# Binding the strand edge of a TubC docking domain

An exposed β-strand poses a particular chemical problem: its backbone amides and carbonyls are already satisfied by water, so a binder must replace those hydrogen bonds while also suiting the side chains around them. The target here, a TubC N-terminal docking domain-containing protein from Pseudomonadota, presented such a strand beside a helix, with charged, polar and nonpolar groups close together. All structures and binding effects described here were computed, and none was measured.

Target sequence: MKKMGFSITTAEGHFLTRCELKQEGQGIYLDTSFEKNVVKSVTVPKLKQLAEIKQKLEAAHPEVKLWAVELFKDQGKAFCRSATSDAPPWFKTQHERNGRLYSVQ

Starting minibinder, 90 residues: NKKKKKLRKIIVTYPRRDKDDKGGKIRYVSPVYLLTEKQYKIFKKKFKEYKGLDEIEFDSEDEEAFEKMKNFIKDNFKEDFKDELKKIFQ

Folding the sequences together gives this model.
Amino acid sequence: MKKMGFSITTAEGHFLTRCELKQEGQGIYLDTSFEKNVVKSVTVPKLKQLAEIKQKLEAAHPEVKLWAVELFKDQGKAFCRSATSDAPPWFKTQHERNGRLYSVQ
Amino acid sequence: NKKKKKLRKIIVTYPRRDKDDKGGKIRYVSPVYLLTEKQYKIFKKKFKEYKGLDEIEFDSEDEEAFEKMKNFIKDNFKEDFKDELKKIFQ
């Protein structure tokens, strides 16, 4: 099992795939996208780095609840576990592996 | 004040959903502006009908209102706080 890093997911099981700072005039946009395809997810090696990104996303998009997760790969299949005190709600519909690892589709 | 130039952060949320949740992609574009205290007071008076002090949310069907707000800032606030804005999103 190989660690892929930390990522951000939503209640619907989408993963952060784009978080780009763009500028138009005097405004800066935090252009953010989420997709179900975990292979496209943005990952970072340290939880502290992810926490900073998560805080900025929550400030920019207060209507969206976000969870931090740690991603793993095993023989082409993706798994994750929560990196926050609460788990993403979509975990309850996924196969749990030893040690609170959940399958990602 | 050169030691106390306080900038107010305004987040304007304009959510767009491109797909349903079953396999779709969800994209958010929320411009962030930095305004001086004077500019902030002018801005909040102009757009007082939107709730919140530092966060303004437009309905996805309010594209015209969103564009009017962007144009108002562009036309009436000439200062560029680009470097300060970049620090927020390192």
């Amino acid at each position: 099992m190989k660690k892929m890093g930390f990522s951000i997911t939503t209640a619907e099981g989408h993963f952060l795939t784009r978080c780009e700072l763009k500028q138009e005039g005097q405004g800066i946009y935090l252009d953010t996208s989420f997709e179900k395809n975990v292979v496209k997810s943005v990952t970072v090696p340290k939880l502290k780095q992810l926490a900073e990104i998560k805080q900025k996303l929550e400030a920019a998009h207060p209507e969206v609840k976000l969870w931090a997760v740690e991603l793993f790969k095993d023989q082409g299949k993706a798994f994750c576990r929560s990196a926050t005190s609460d788990a993403p709600p979509w975990f309850k519909t996924q196969h749990e592996r030893n040690g609170r690892l959940y399958s990602v589709q | 004040n050169k030691k106390k130039k306080k900038l107010r952060k305004i987040i304007v949320t304009y959510p767009r959903r491109d797909k349903d949740d079953k396999g779709g992609k969800i994209r958010y574009v929320s411009p962030v502006y930095l305004l001086t205290e004077k500019q902030y007071k002018i801005f909040k008076k102009k757009f007082k009908e939107y709730k919140g002090l530092d966060e303004i949310e437009f309905d996805s069907e309010d594209e015209e209102a969103f564009e009017k707000m962007k144009n108002f800032i562009k036309d009436n606030f000439k200062e560029d706080f680009k470097d300060e804005l970049k620090k927020i999103f390192q």

The starting binder could not be placed reliably on the target. A script chose the mutations, and each new design was compared with the working design, meaning the best one up to that point.

## The binder's strands and third helix

Lys9Pro, in the binder's first strand, was predicted to be harmful. Neither version had a dependable pose, so contacts could not explain the result. Proline lacks an amide hydrogen and restricts the backbone, which may have disturbed the strand. Lys9 stayed.

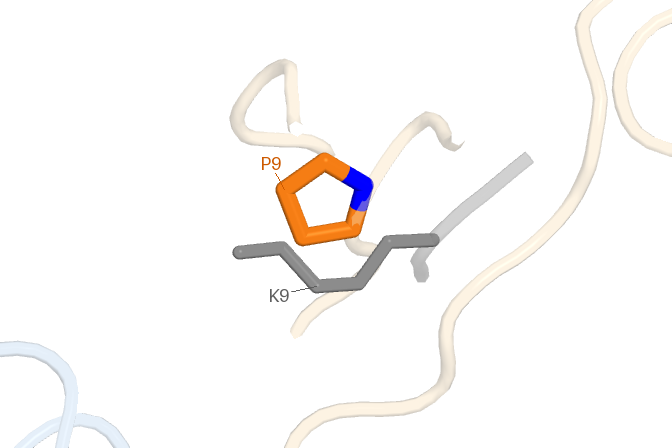
Lys9Pro, with the old binder laid onto the new pose, shows the old side chain in gray and the new in orange; target residues, blue in close-ups, are too distant to be drawn. In every panel, a dashed line is a polar contact in that particular model; the text follows the consensus of the predictions, so the two can differ.

Tyr28Glu, in the binder's second strand, was disfavored by the calculation. The binding geometry remained uncertain. Exchanging an aromatic ring for a carboxylate removed nonpolar surface and added a charge that would be costly to bury, and either could have mattered.

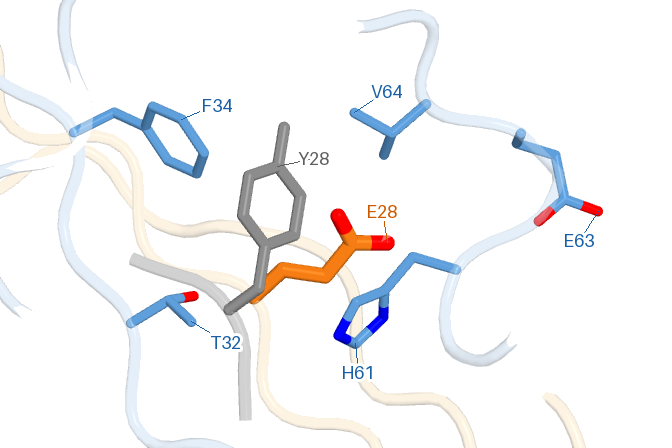
Tyr28Glu is shown with target Thr32, Phe34, His61, Glu63 and Val64.

Tyr28Asn was also predicted to be harmful, again without a reliable placement. Because asparagine is neutral, charge alone was unlikely to explain both results, and a need for nonpolar surface fitted better. The starting sequence remained the working design.

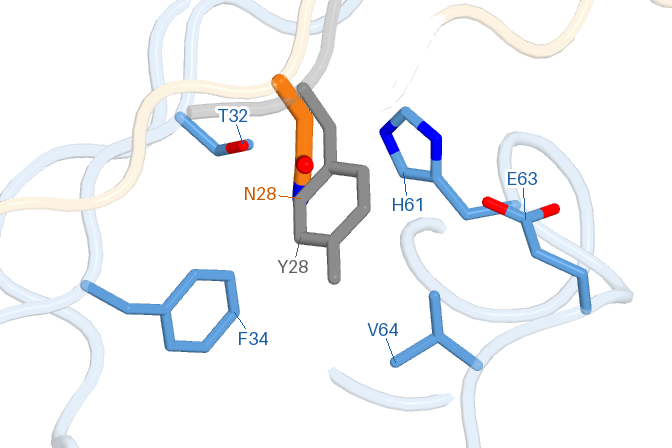
Tyr28Asn is shown beside target Thr32, Phe34, His61, Glu63 and Val64.

Lys82Pro, at the beginning of the binder's third helix, was disfavored and dropped. There were no trustworthy contacts to compare. Proline is often tolerated where a helix begins, but its rigid ring may not have suited this junction.

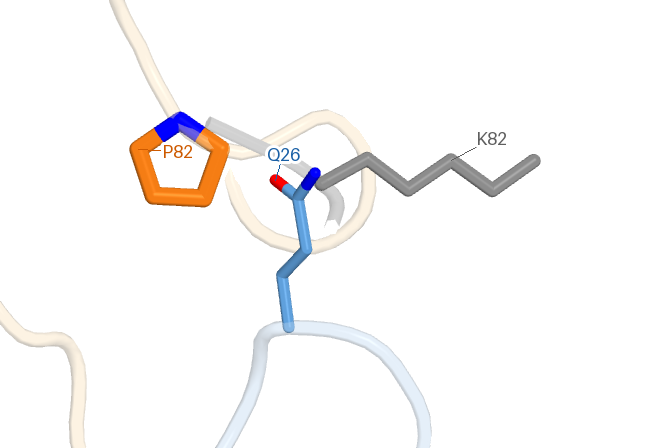
Lys82Pro appears near target Gln26, with the old binder laid onto the new pose.

Val29Ile and Pro31Ala, made together in the second strand, were predicted to be helpful. The binder now adopted a defined pose, with its Ala31 resting against target Tyr29 and its Ile29 just grazing target Leu30 and Asp31. Removing proline plausibly let the strand take a regular shape for pairing with the target, while isoleucine kept the β-branching that suits strands. Neither mutation was tested alone, so the credit belonged to the pair, and both entered the working design.

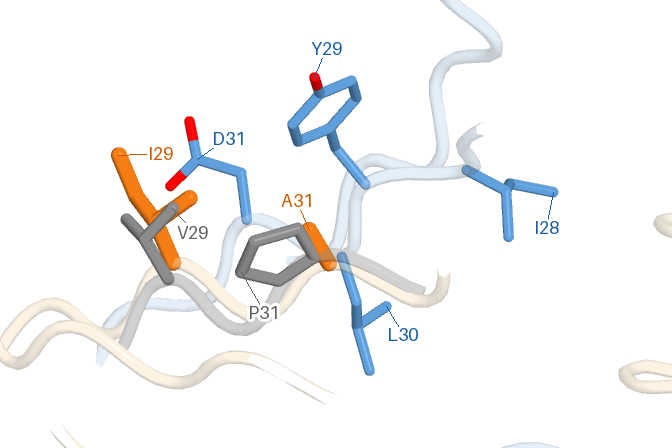
Val29Ile and Pro31Ala are shown with target Ile28, Tyr29, Leu30 and Asp31.

## The loop beside target His14

Gly24Lys, in the binder loop leading into the second strand, was predicted to be harmless but brought no clear gain. The glycine backbone had hydrogen-bonded to target His14, whereas the lysine backbone bonded to the main chain of target Lys36. One interaction apparently stood in for the other, and the working design kept glycine.

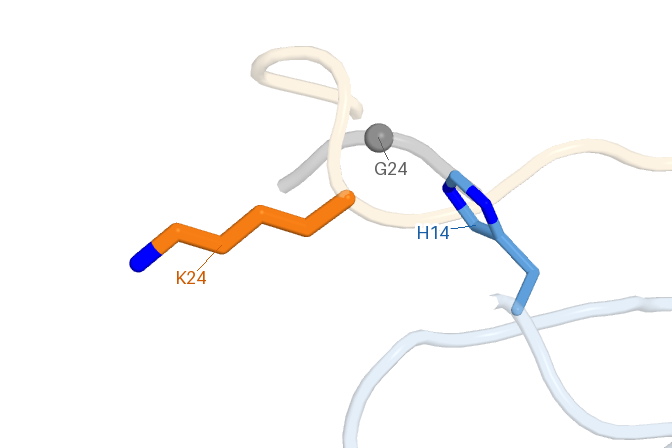
Gly24Lys is shown next to target His14.

Gly24Ala likewise left the prediction about unchanged and was not adopted. Alanine made the same switch from target His14 to Lys36, and binder Thr13 lost its hydrogen bond to the backbone of target Ala60. With glycine, lysine and alanine faring alike, position 24 seemed to act through its main chain, with little dependence on the side chain.

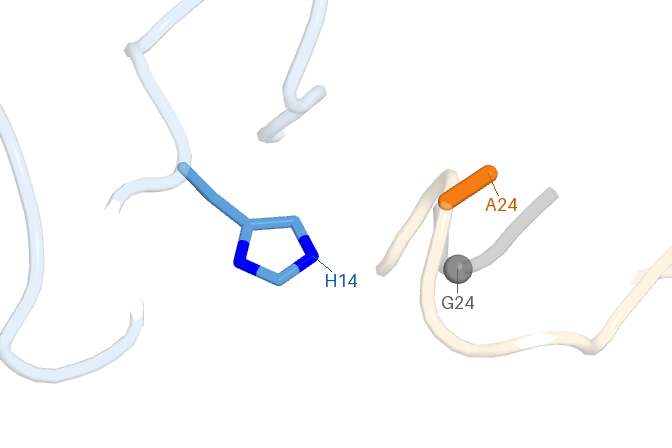
Gly24Ala is shown next to target His14.

## The target's helix and Gln26 turn

Ser30Glu in the second strand and Phe77Leu in a binder loop were together predicted to be harmful. Glu30 kept the backbone pairing with target Leu30 and lay against target Ala60, but gave up serine's hydrogen bond to target His61. The backbone of Leu77 bonded to target Gln26, which phenylalanine had only brushed.

Elsewhere, binder Tyr33 gained contact with Gln26, but binder Leu34 and Gln39 lost hydrogen bonds to it, and binder Lys70 left target Tyr29. A carboxylate in fairly nonpolar surroundings could have been responsible, as could the rearrangement around Gln26. Both mutations were discarded.

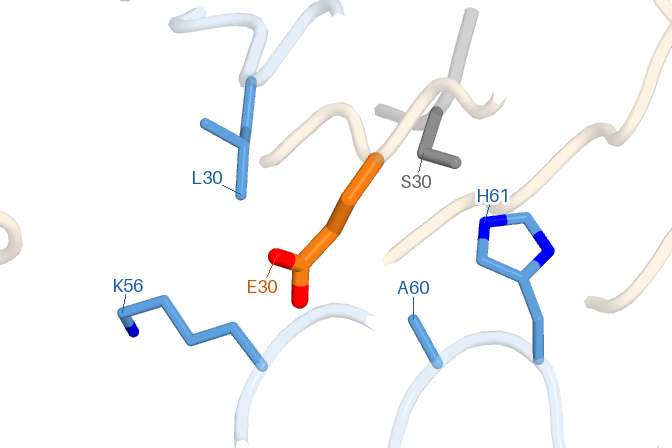
Ser30Glu is shown among target Leu30, Lys56, Ala60 and His61.

Phe81Gln, in the loop before the binder's third helix, was strongly disfavored by the calculation. The phenyl ring had lain against target Gln26, and with glutamine in its place the binder no longer had a dependable pose. So large an effect suggested that the ring also organized the surrounding binder structure, a job that a flexible polar amide would do poorly. Phe81 was retained.

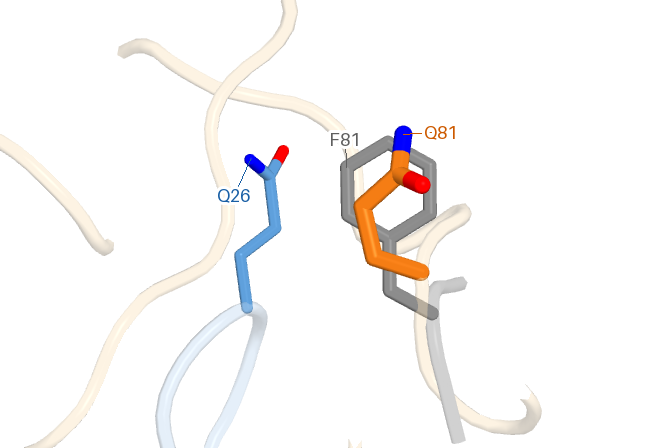
Phe81Gln appears near target Gln26, with the variant laid onto the earlier design's pose.

## The faces of the paired strand

Ile26Ala and Arg27Lys, at the start of the second strand, were jointly disfavored and not kept. Ala26 preserved the backbone bond with target Phe34. Arg27 had formed a salt bridge with target Asp31, despite lying near the positive charge of target Arg18, whereas Lys27 simply rested on target Ser33. Binder Phe89 gained contact with target Ala60 as binder Thr13 lost its bond there. The missing salt bridge was a plausible cost, although it could not be separated from the smaller side chain at position 26.

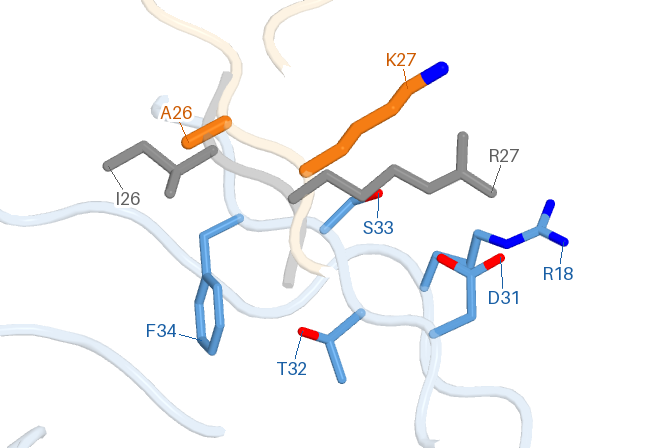
Ile26Ala and Arg27Lys are shown with target Arg18, Asp31, Thr32, Ser33 and Phe34.

Tyr28Leu was favored by the calculation and joined the working design. Tyrosine had paired with the backbone of target Thr32 and nestled against target Phe34, His61 and Val64. Leucine kept these interactions, added a hydrogen bond from its backbone to Thr32, and reached target Leu57. Binder Thr13 also settled against target His61, and binder Ile29 against target Asp31.

A compact hydrocarbon probably fitted this largely nonpolar recess better than the long phenol did. That reading also agreed with the earlier results for polar glutamate and asparagine.

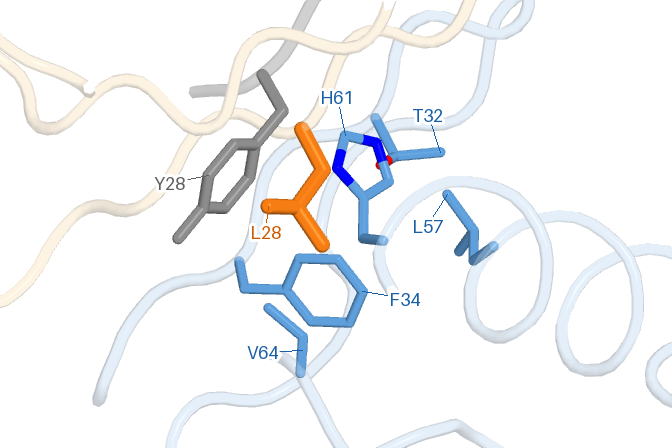
Tyr28Leu is shown among target Thr32, Phe34, Leu57, His61 and Val64.

Ser30Ile, on the same face of the strand, was predicted to be helpful and was carried forward. In the working design, serine now offered only its backbone bond to target Leu30. Isoleucine kept that bond and added side-chain contact with target Leu30, Lys56, Leu57 and Ala60. Binder Ile88 also met target Ile28, while binder Thr13 drew away from target His61.

Isoleucine likely filled the nonpolar space between the target's strand and helix. Serine was probably too small for this, and the glutamate tried earlier too polar.

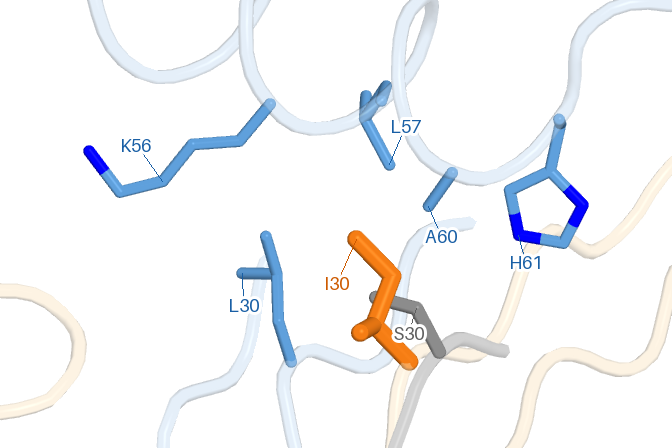
Ser30Ile is shown among target Leu30, Lys56, Leu57, Ala60 and His61.

Arg27Lys, this time alone, was predicted to be very harmful. Lysine lost the salt bridge to target Asp31 and only skimmed target Thr32 and Ser33. Binder Thr13, Ile26 and Leu28 also lost their packing against target Ala60, His14 and Phe34, respectively. Since the charge was unchanged, arginine's longer reach and broad guanidinium group probably mattered, and their loss may also have contributed to the earlier paired result. Arg27 stayed.

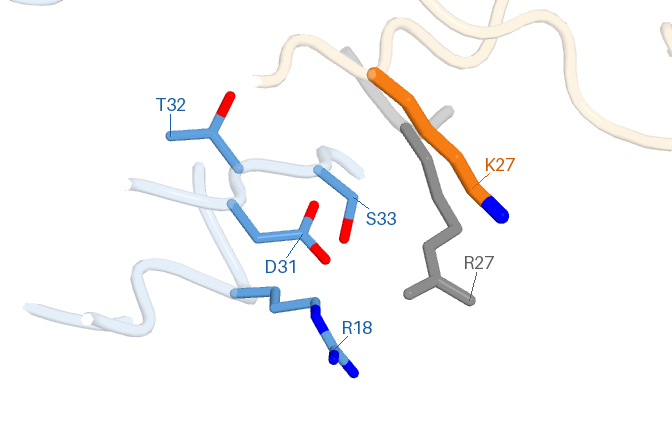
Arg27Lys is shown with target Arg18, Asp31, Thr32 and Ser33.

## Around target His61

Tyr14Pro, in the loop after the binder's first strand, was favored and became part of the working design. Tyrosine had made only glancing contact with target His61, and proline had no persistent partner on the target. Nearby, however, binder Arg16 gained a salt bridge to target Glu63. Binder Pro15, Lys70 and Lys74 lost packing against target His61, Tyr29 and Glu24, respectively. The benefit was presumably indirect, with consecutive prolines stiffening the loop in a shape that presented Arg16 to the target.

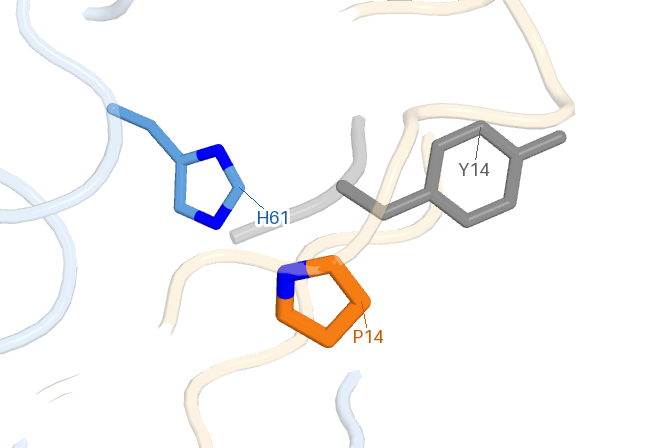
Tyr14Pro is shown near target His61.

Leu28Ile, in the second strand, was predicted to be harmful, so leucine remained. The local contacts did not explain this: isoleucine kept the bonds to target Thr32 and the packing against Phe34, His61 and Val64. It even touched target Leu57, which leucine by then no longer did.

Farther away, binder Arg16 switched from target Glu63 to Glu12, and the bond to target His14 passed from binder Gly24 to Gly23. Binder Thr13 lost its bond to target Ala60, while binder Phe66 met target Tyr29. Branching closer to the backbone may have shifted how the strand and its neighboring loop sat.

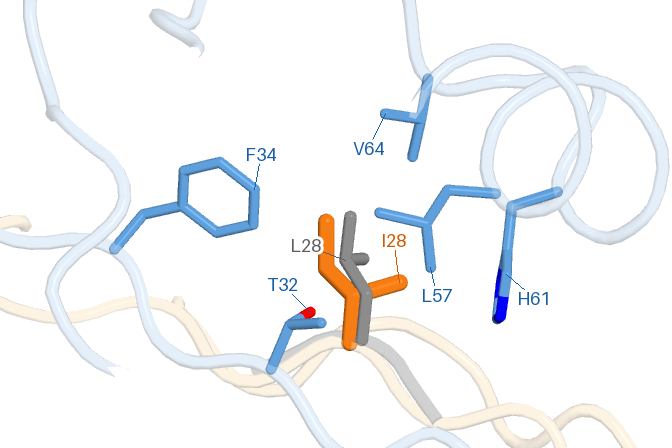
Leu28Ile is shown among target Thr32, Phe34, Leu57, His61 and Val64.

## Target Gln23 and Gln26

Gln39Met, in the binder's first helix, was strongly disfavored and set aside. Glutamine had hydrogen-bonded to target Gln26, whereas methionine found no lasting contact. Binder Lys78 also lost its backbone bond to Gln26, and binder Thr13 and Arg16 lost their links to target Ala60 and Glu63, although binder Leu28 regained target Leu57. Methionine is similar in size to glutamine but has no side-chain amide, so the cost probably began with breaking the polar network around Gln26.

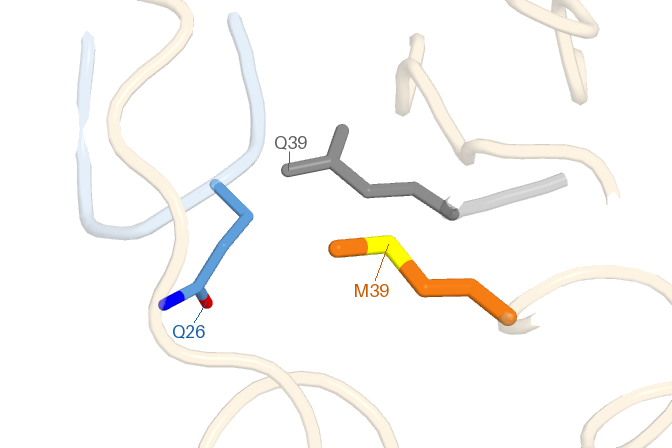
Gln39Met is shown beside target Gln26.

Phe77Gln and Lys82Asn, in the binder's loop and adjoining third helix, were together predicted to be very harmful. Gln77 grazed target Gln26 much as phenylalanine had. Asn82 replaced lysine's backbone bond to target Gln23 with a side-chain hydrogen bond and close packing.

The more telling change lay in the second strand, where binder Leu34 lost its hydrogen bonds to target Gln26 and binder Tyr33 shifted from target Tyr29 to Gln26. Binder Ile73 also met Gln26, and binder Lys9 approached the like-charged target Lys56. The end of the strand pairing may have come loose, but neither mutation could be blamed alone, and neither was kept.

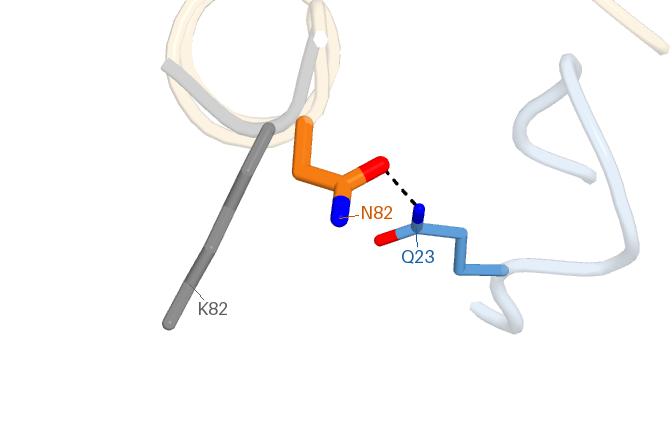
Lys82Asn is shown beside target Gln23.

## The whole interface

The best design carried Tyr14Pro, Tyr28Leu, Val29Ile, Ser30Ile and Pro31Ala. The calculation favored it over the start by a wide margin and modelled its interface with confidence.

Final sequence: NKKKKKLRKIIVTPPRRDKDDKGGKIRLIIAVYLLTEKQYKIFKKKFKEYKGLDEIEFDSEDEEAFEKMKNFIKDNFKEDFKDELKKIFQ

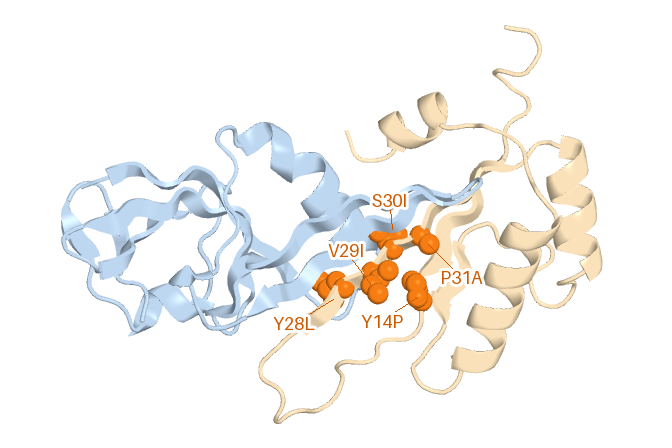
The final complex is shown with the target in pale blue, the binder in pale orange and the side chains that differ from the start as orange spheres.

The predictions favored a regular binder strand whose residues 26, 28, 30, 32 and 34 paired with the backbone of target Phe34, Thr32, Leu30, Ile28 and Gln26. Toward the target helix they preferred aliphatic side chains, leucine at binder position 28 and isoleucine at 30. On the opposite face they preferred arginine at 27, reaching target Asp31, along with the combination of Ile29 and Ala31. Around target Gln26 they favored a hydrogen-bonding amide at binder position 39 and an aromatic ring at 81. Proline suited the loop at 14, while position 24 tolerated each residue tried.

The predictions argued against glutamate, asparagine or isoleucine at binder position 28, lysine at 27, methionine at 39, glutamine at 81, and proline at 9 or 82. More broadly, they disfavored designs that lost the salt bridge to target Asp31 or loosened the hydrogen bonds around target Gln26, even when the mutation looked conservative.